The target is a DUF4439 domain-containing protein, or possibly one domain of it, with the sequence: MTVTDALTAAIRAEDAAIFTYGVLTAFTRNDVRSQVAVDIAAHRVLRRSLAESLTKAGGQVPTPAAGYRLPQQVTDVRSAGSAAVRAEEDAATAYRALVEQAESDQLRQTGVEGLTDSAVRAAYWRGVAGISPTVVAVPGDPRIK

The starting design is a minibinder of 63 residues: MELTKEEAKELAKKIQKEAEEKGELMAILVIKDLKTGKYKVFGIDKDGKVYNDISDIPEFELV

The site has two parts. One is a helical surface of the target, where Val99, Val112, Leu115, Thr116, Ala123 and Tyr124 offer mostly nonpolar contact alongside Arg96 and Arg108. The other is a target loop, from Ser132 to Pro139, with hydrophobic side chains and backbone groups open to hydrogen bonding. The binder meets the helical surface with its strands and their adjoining loops, and the target loop with its first helix and first strand. Every structure and binding outcome described here is computed rather than measured. Each mutant is made from the best design so far, called the template.

The first mutation, F60P, falls in the binder's fourth strand, where Phe60 rests against the target's Arg108 and Val112. In silico, the mutant's affinity declines steeply relative to the template. No reliable complex emerges, so the cause must be inferred: proline removes the aromatic surface, lacks a backbone NH and tends to distort a strand. Phe60 stays.

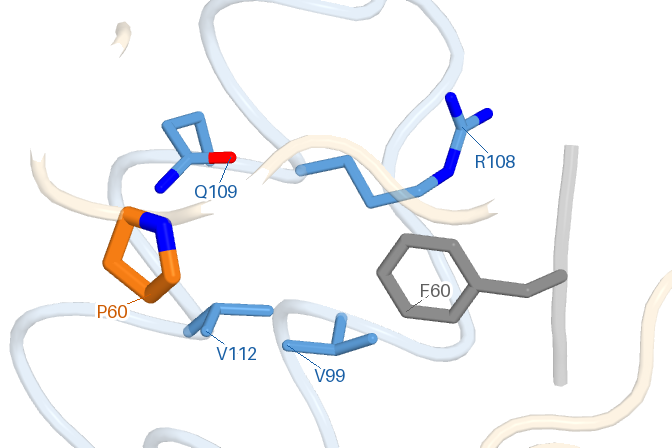
F60P is laid onto the template's pose, with the old side chain in gray, the new one in orange, and target residues Val99, Arg108, Gln109 and Val112 in blue. Dashes in these pictures mark polar contacts in a single prediction; the text goes by what most predictions agree on, which may be fewer bonds.

I44V shortens Ile44, a residue of the binder's second strand that lies against the target's Thr116. Predicted binding is on par with that of the template, which is kept. Valine still reaches Thr116 and shares isoleucine's β-branched preference for strands, so the extra carbon appears dispensable.

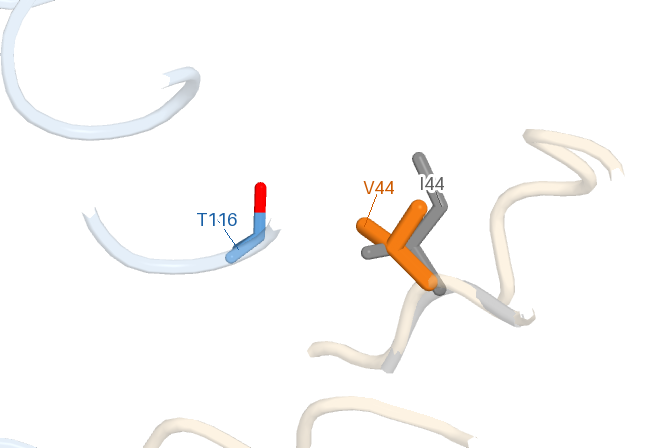
I44V is shown beside the target's Thr116.

In the same strand, F42L replaces a phenylalanine that only grazes the target's Val112 and Thr116. Grafting it onto the template is predicted to loosen the binder's grip, and it is not adopted. Leucine retains just a faint contact with Val112. Such marginal contacts hardly explain the loss; the ring may instead help support the binder's own sheet.

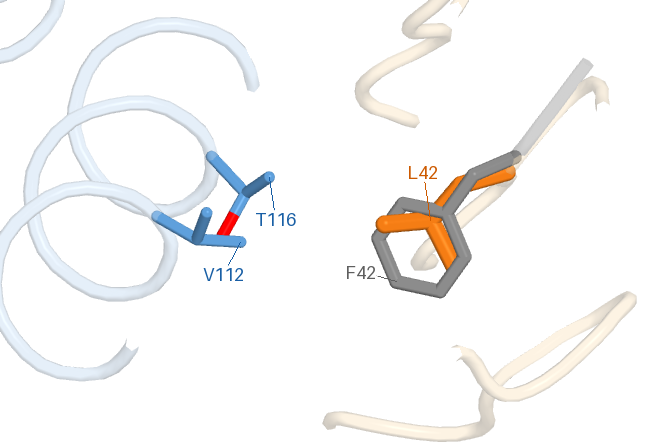
F42L is shown with target residues Val112 and Thr116.

Q16L alters the binder's first helix, where Gln16 lies against the target's Val135 and Val136 and hydrogen-bonds to the Val135 backbone. The result is much weaker predicted binding, and Gln16 is retained. The mutant cannot be placed on the target with confidence. Although the neighboring valines are hydrophobic, the loop backbone probably needs a polar partner, which a leucine side chain cannot be.

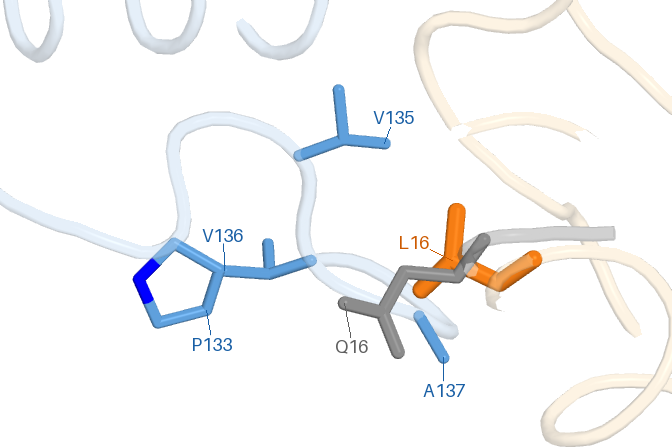
Q16L appears with the target's Pro133, Val135, Val136 and Ala137.

M26Y puts an aromatic ring in the binder's first strand, where Met26 brushes the target's Val120 and Val135. The prediction is for greatly weakened binding, so the template stands. There is no dependable model of this complex, but a flexible methionine may fit between the target's helix and loop in a way that a rigid ring cannot.

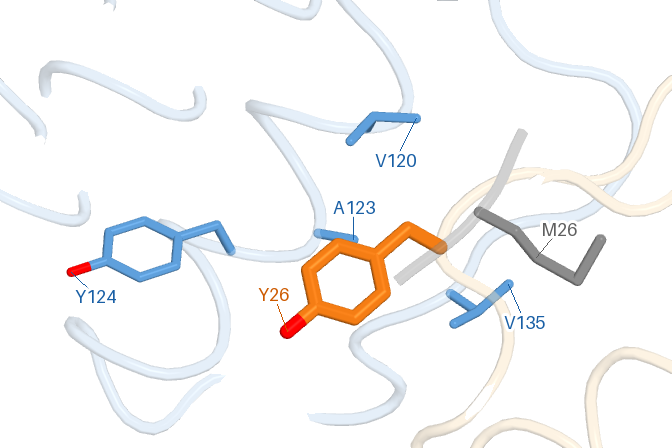
M26Y is drawn among target residues Val120, Ala123, Tyr124 and Val135.

F60L exchanges the binder's ring against target Arg108 and Val112 for an aliphatic side chain. Binding is expected to be neither stronger nor weaker, and the template keeps Phe60. Leu60 holds on to Arg108 but loses Val112. Elsewhere, binder Phe42 settles onto target Thr116, while the backbone hydrogen bond between binder Ile28 and target Val138 disappears. These changes may offset one another, and the position evidently tolerates a hydrophobic residue without a ring.

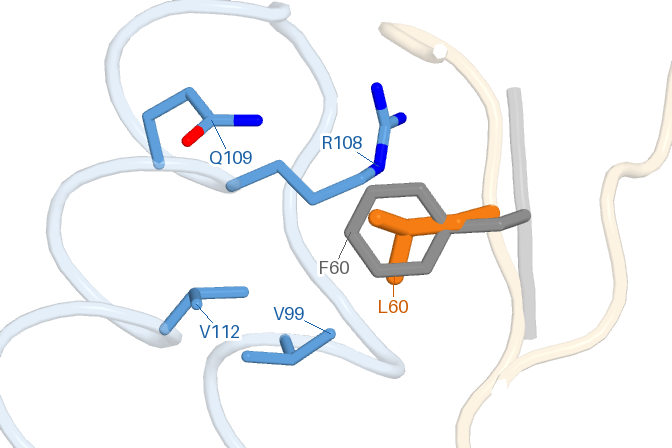
F60L is shown with the target's Val99, Arg108, Gln109 and Val112.

E20T changes Glu20 of the binder's first helix, which contacts the target's Pro133 and Thr134 and hydrogen-bonds to the Thr134 side chain and the backbone of Thr134 and Val135. Computed affinity improves, and this mutant becomes the template. Thr20 keeps the Pro133 contact and the bonds to the backbone, giving up the other contacts with Thr134. Binder Gln16 shifts its hydrogen bond from the backbone of target Val135 to that of Ala137, binder Ile28 gains contact with Ala137, and binder Pro58 loses its backbone bond to target Arg108. A short, neutral side chain plausibly satisfies the loop at a lower cost in desolvation and lost flexibility than glutamate does.

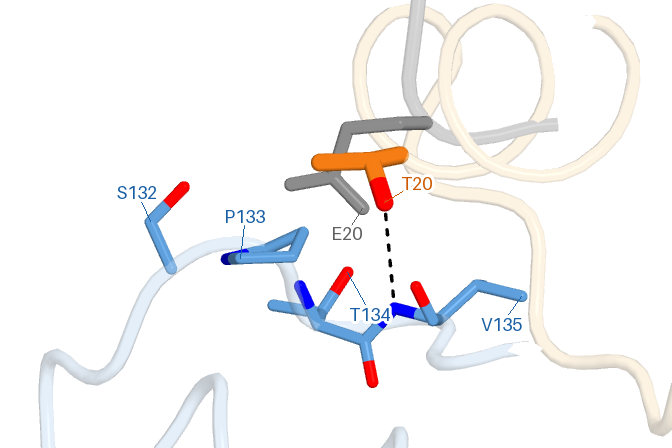
E20T is shown beside target residues Ser132, Pro133, Thr134 and Val135.

F60W enlarges the binder's aromatic side chain next to target Arg108 and Val112. Modelled binding is better than that of the template, so Trp60 is carried forward together with Thr20. Tryptophan keeps the old contacts and extends to target Val99, while its backbone hydrogen-bonds to Arg108. Binder Leu62 also picks up target Leu115. The broader indole seems to cover this nonpolar patch more completely than either phenylalanine or leucine.

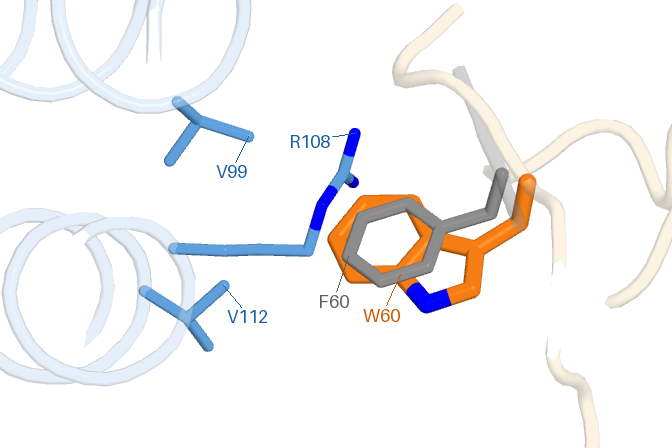
F60W appears with the target's Val99, Arg108 and Val112.

A12L adds bulk to the binder's first helix, at an alanine in slight contact with the target's Ala137. On the template, this mutation is predicted to loosen the grip severely, and Ala12 stays. No trustworthy bound arrangement is found. A light contact need not mean spare room, and leucine may crowd either the target loop or the binder's own fold.

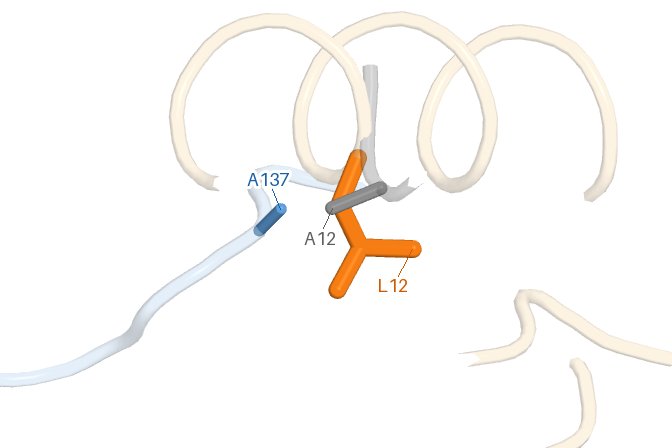
A12L is laid onto the template's pose near target Ala137.

M26W returns to the binder's Met26, which in the current template sits against the target's Val135. It produces far weaker computed binding and is set aside. Trp26 only skims target Ala119, Val120 and Val135, and binder Thr20 loses its hydrogen bond to the backbone of target Thr134. As with tyrosine, the ring appears to fit poorly, here disturbing the neighboring hold on the loop as well.

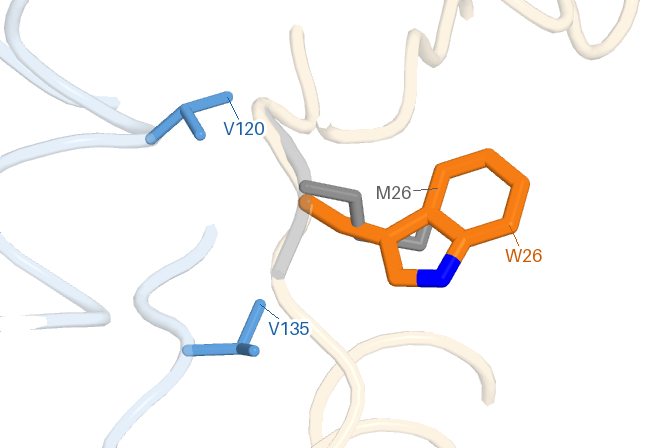
M26W is shown with target residues Val120 and Val135.

T20Y replaces the binder threonine that touches target Pro133 and bonds to the backbone of Thr134 and Val135. Relative to the template, binding is predicted to be sharply weakened, and Thr20 remains. The mutant's placement is uncertain. Tyrosine also has a hydroxyl, but carries it at the far end of a rigid ring, probably out of position for the same backbone groups.

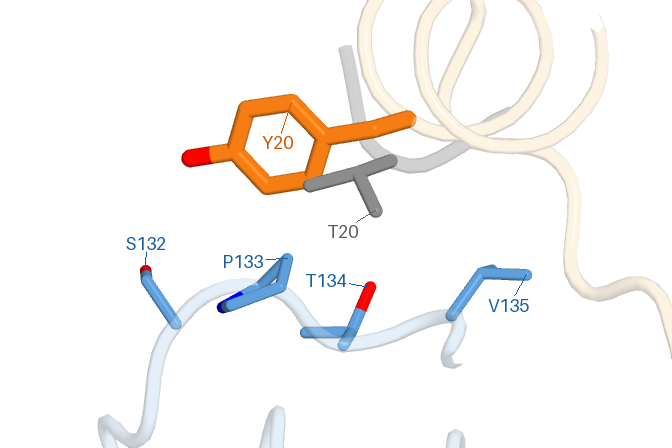
T20Y is drawn with the target's Ser132, Pro133, Thr134 and Val135.

E24N shortens and neutralizes Glu24, a binder loop residue at the fringe of the target's Val135. The expected effect is much weaker binding, so the template is unchanged. No convincing complex is obtained, and the slight original contact does not explain why. Glutamate may matter for the shape or charge balance of the binder's own loop.

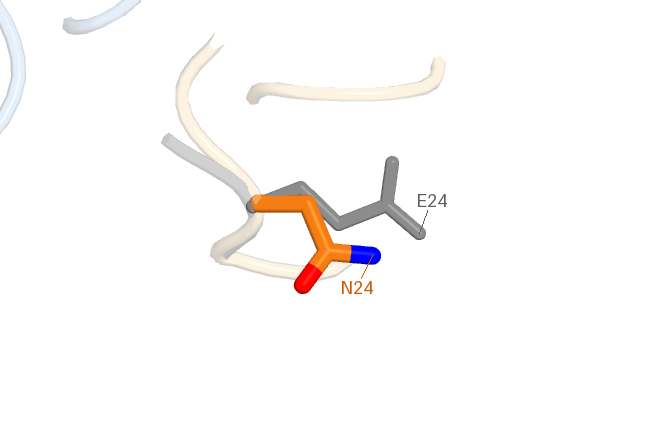
E24N is laid onto the template's pose, with no target residue close enough to be drawn.

W60Q puts a polar amide where the binder's Trp60 covers target Val99, Arg108 and Val112 and bonds to Arg108 through its backbone. In silico, affinity falls far below that of the template, which keeps Trp60. The mutant has no well-defined binding mode. Glutamine could in principle make the same backbone bond, so the loss of hydrophobic surface is the likelier cause, consistent with the earlier tolerance of leucine.

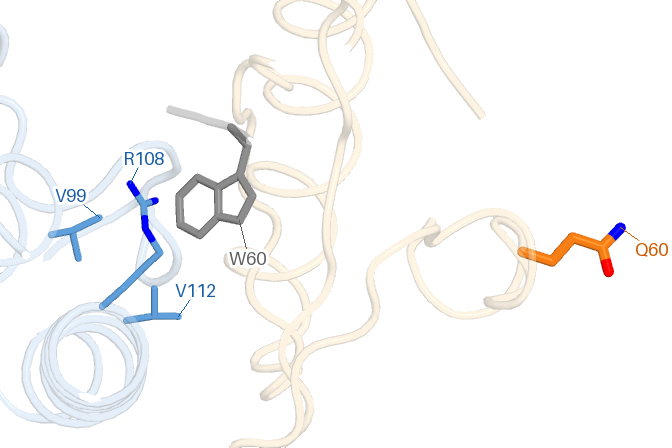
W60Q is laid onto the template's pose beside target Val99, Arg108 and Val112.

Q16K introduces a charge at the binder's Gln16, which touches target Val135 and Val136 and now bonds to the Ala137 backbone. Predicted binding is much worse than the template's, and the mutation is dropped. The complex cannot be modelled reliably. Lysine can donate hydrogen bonds but not accept them, and its charge is costly to bury among valines. Taken with Q16L, this suggests that the loop favors a neutral amide.

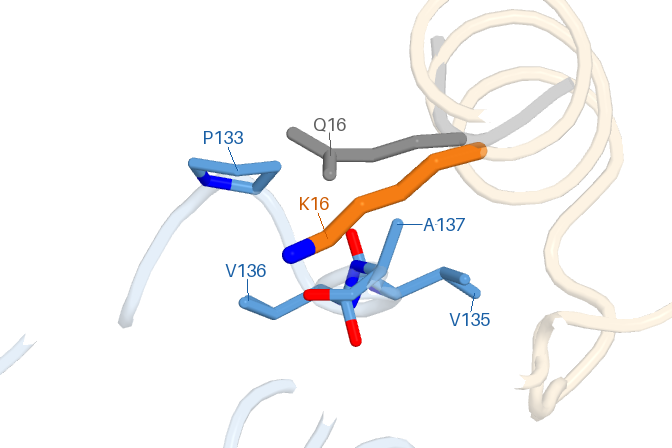
Q16K is laid onto the template's pose with target Pro133, Val135, Val136 and Ala137.

A27F lies in the binder's first strand, where the methyl group of Ala27 meets the target's Thr116. Adding it to the template greatly loosens the modelled grip, and alanine is kept. No credible docked structure results. The strand probably runs so close to the target helix that a phenyl ring would force them apart.

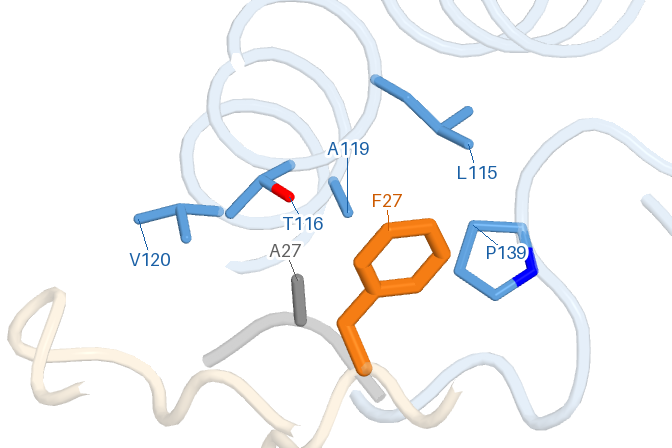
A27F is shown among target residues Leu115, Thr116, Ala119, Val120 and Pro139.

L25W changes a binder loop residue, Leu25, that leans on the target's Ala123 and Tyr124. It yields far weaker predicted binding, and Leu25 stays. The new contacts cannot be assigned with confidence. The indole may simply be too large for this spot, unlike the patch available to binder position 60.

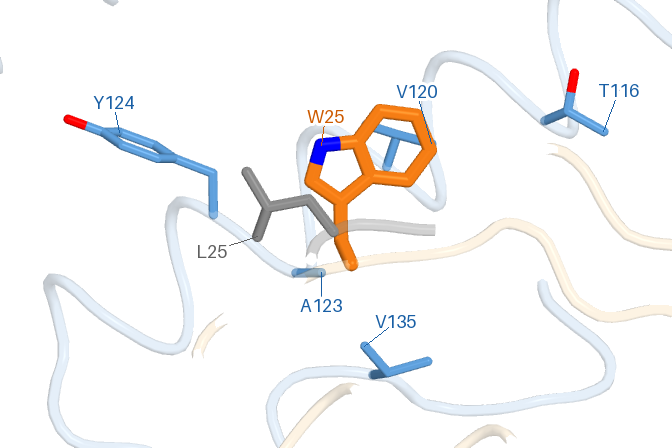
L25W is laid onto the template's pose with target Thr116, Val120, Ala123, Tyr124 and Val135.

V63L alters the binder's C-terminal residue, whose backbone hydrogen-bonds to the target's Arg96. Computed binding is essentially unchanged, and the template keeps Val63. Leu63 makes the same bond, while binder Gln16 gains contact with target Pro133 and binder Leu62 loses target Leu115. An interaction made through the backbone is presumably indifferent to so modest a change of side chain.

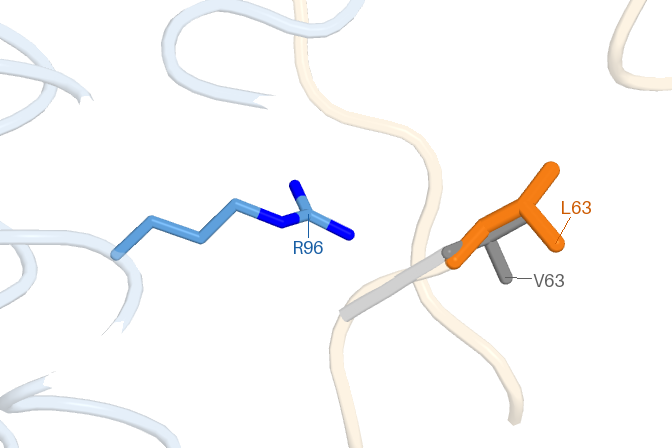
V63L is shown beside the target's Arg96.

T20K places a long, positive side chain where the binder's Thr20 meets target Pro133 and bonds to the backbone of Thr134 and Val135. Binding is expected to become much weaker, so Thr20 is retained. No secure placement is found. Length alone is an unlikely explanation, since glutamate is accommodated here. Glutamate and threonine can both accept hydrogen bonds from backbone NH groups, whereas the lysine side chain cannot.

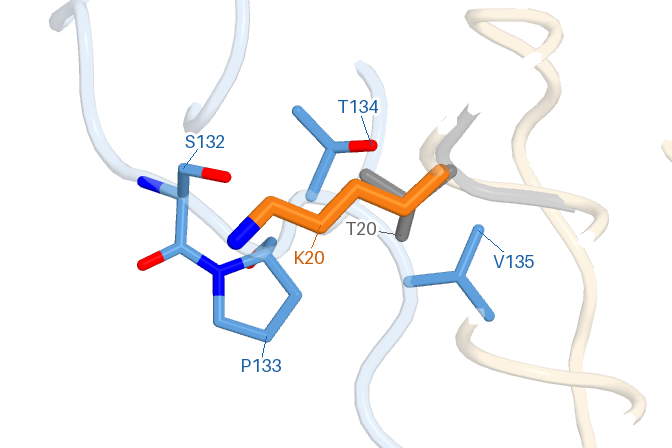
T20K is laid onto the template's pose near target Ser132, Pro133, Thr134 and Val135.

The best design overall is E20T/F60W, which has a confidently modelled interface and is predicted to bind far better than the starting design: MELTKEEAKELAKKIQKEATEKGELMAILVIKDLKTGKYKVFGIDKDGKVYNDISDIPEWELV

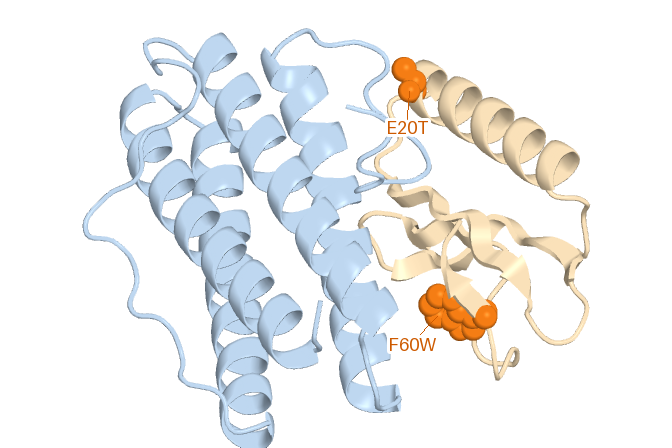
The whole final complex is shown with the target in pale blue, the binder in pale orange and the side chains changed by E20T/F60W as orange spheres.

Against this target, the predictions favor a binder that combines hydrogen bonds to the loop backbone with hydrophobic cover of the helical surface. At the loop, the preferred binder residues are a neutral amide, glutamine, at position 16 and a small hydroxyl-bearing residue, threonine, at position 20. Binder Ala19, Met26 and Ile28 gather around target Val135, and Ile28 pairs its backbone with that of target Val138. On the helices, binder position 60 calls for a large hydrophobic side chain, with tryptophan ahead of phenylalanine and leucine, and binder Leu25, Ala27, Leu29, Ile44 and Leu62 complete the packing. Conservative changes are tolerated at binder positions 44 and 63.

The predictions disfavor added bulk at binder positions 12, 25, 26 and 27, leucine or lysine at 16, tyrosine or lysine at 20, and proline or glutamine at 60. They also favor keeping the binder's Glu24 and Phe42, even though these residues make little direct contact with the target.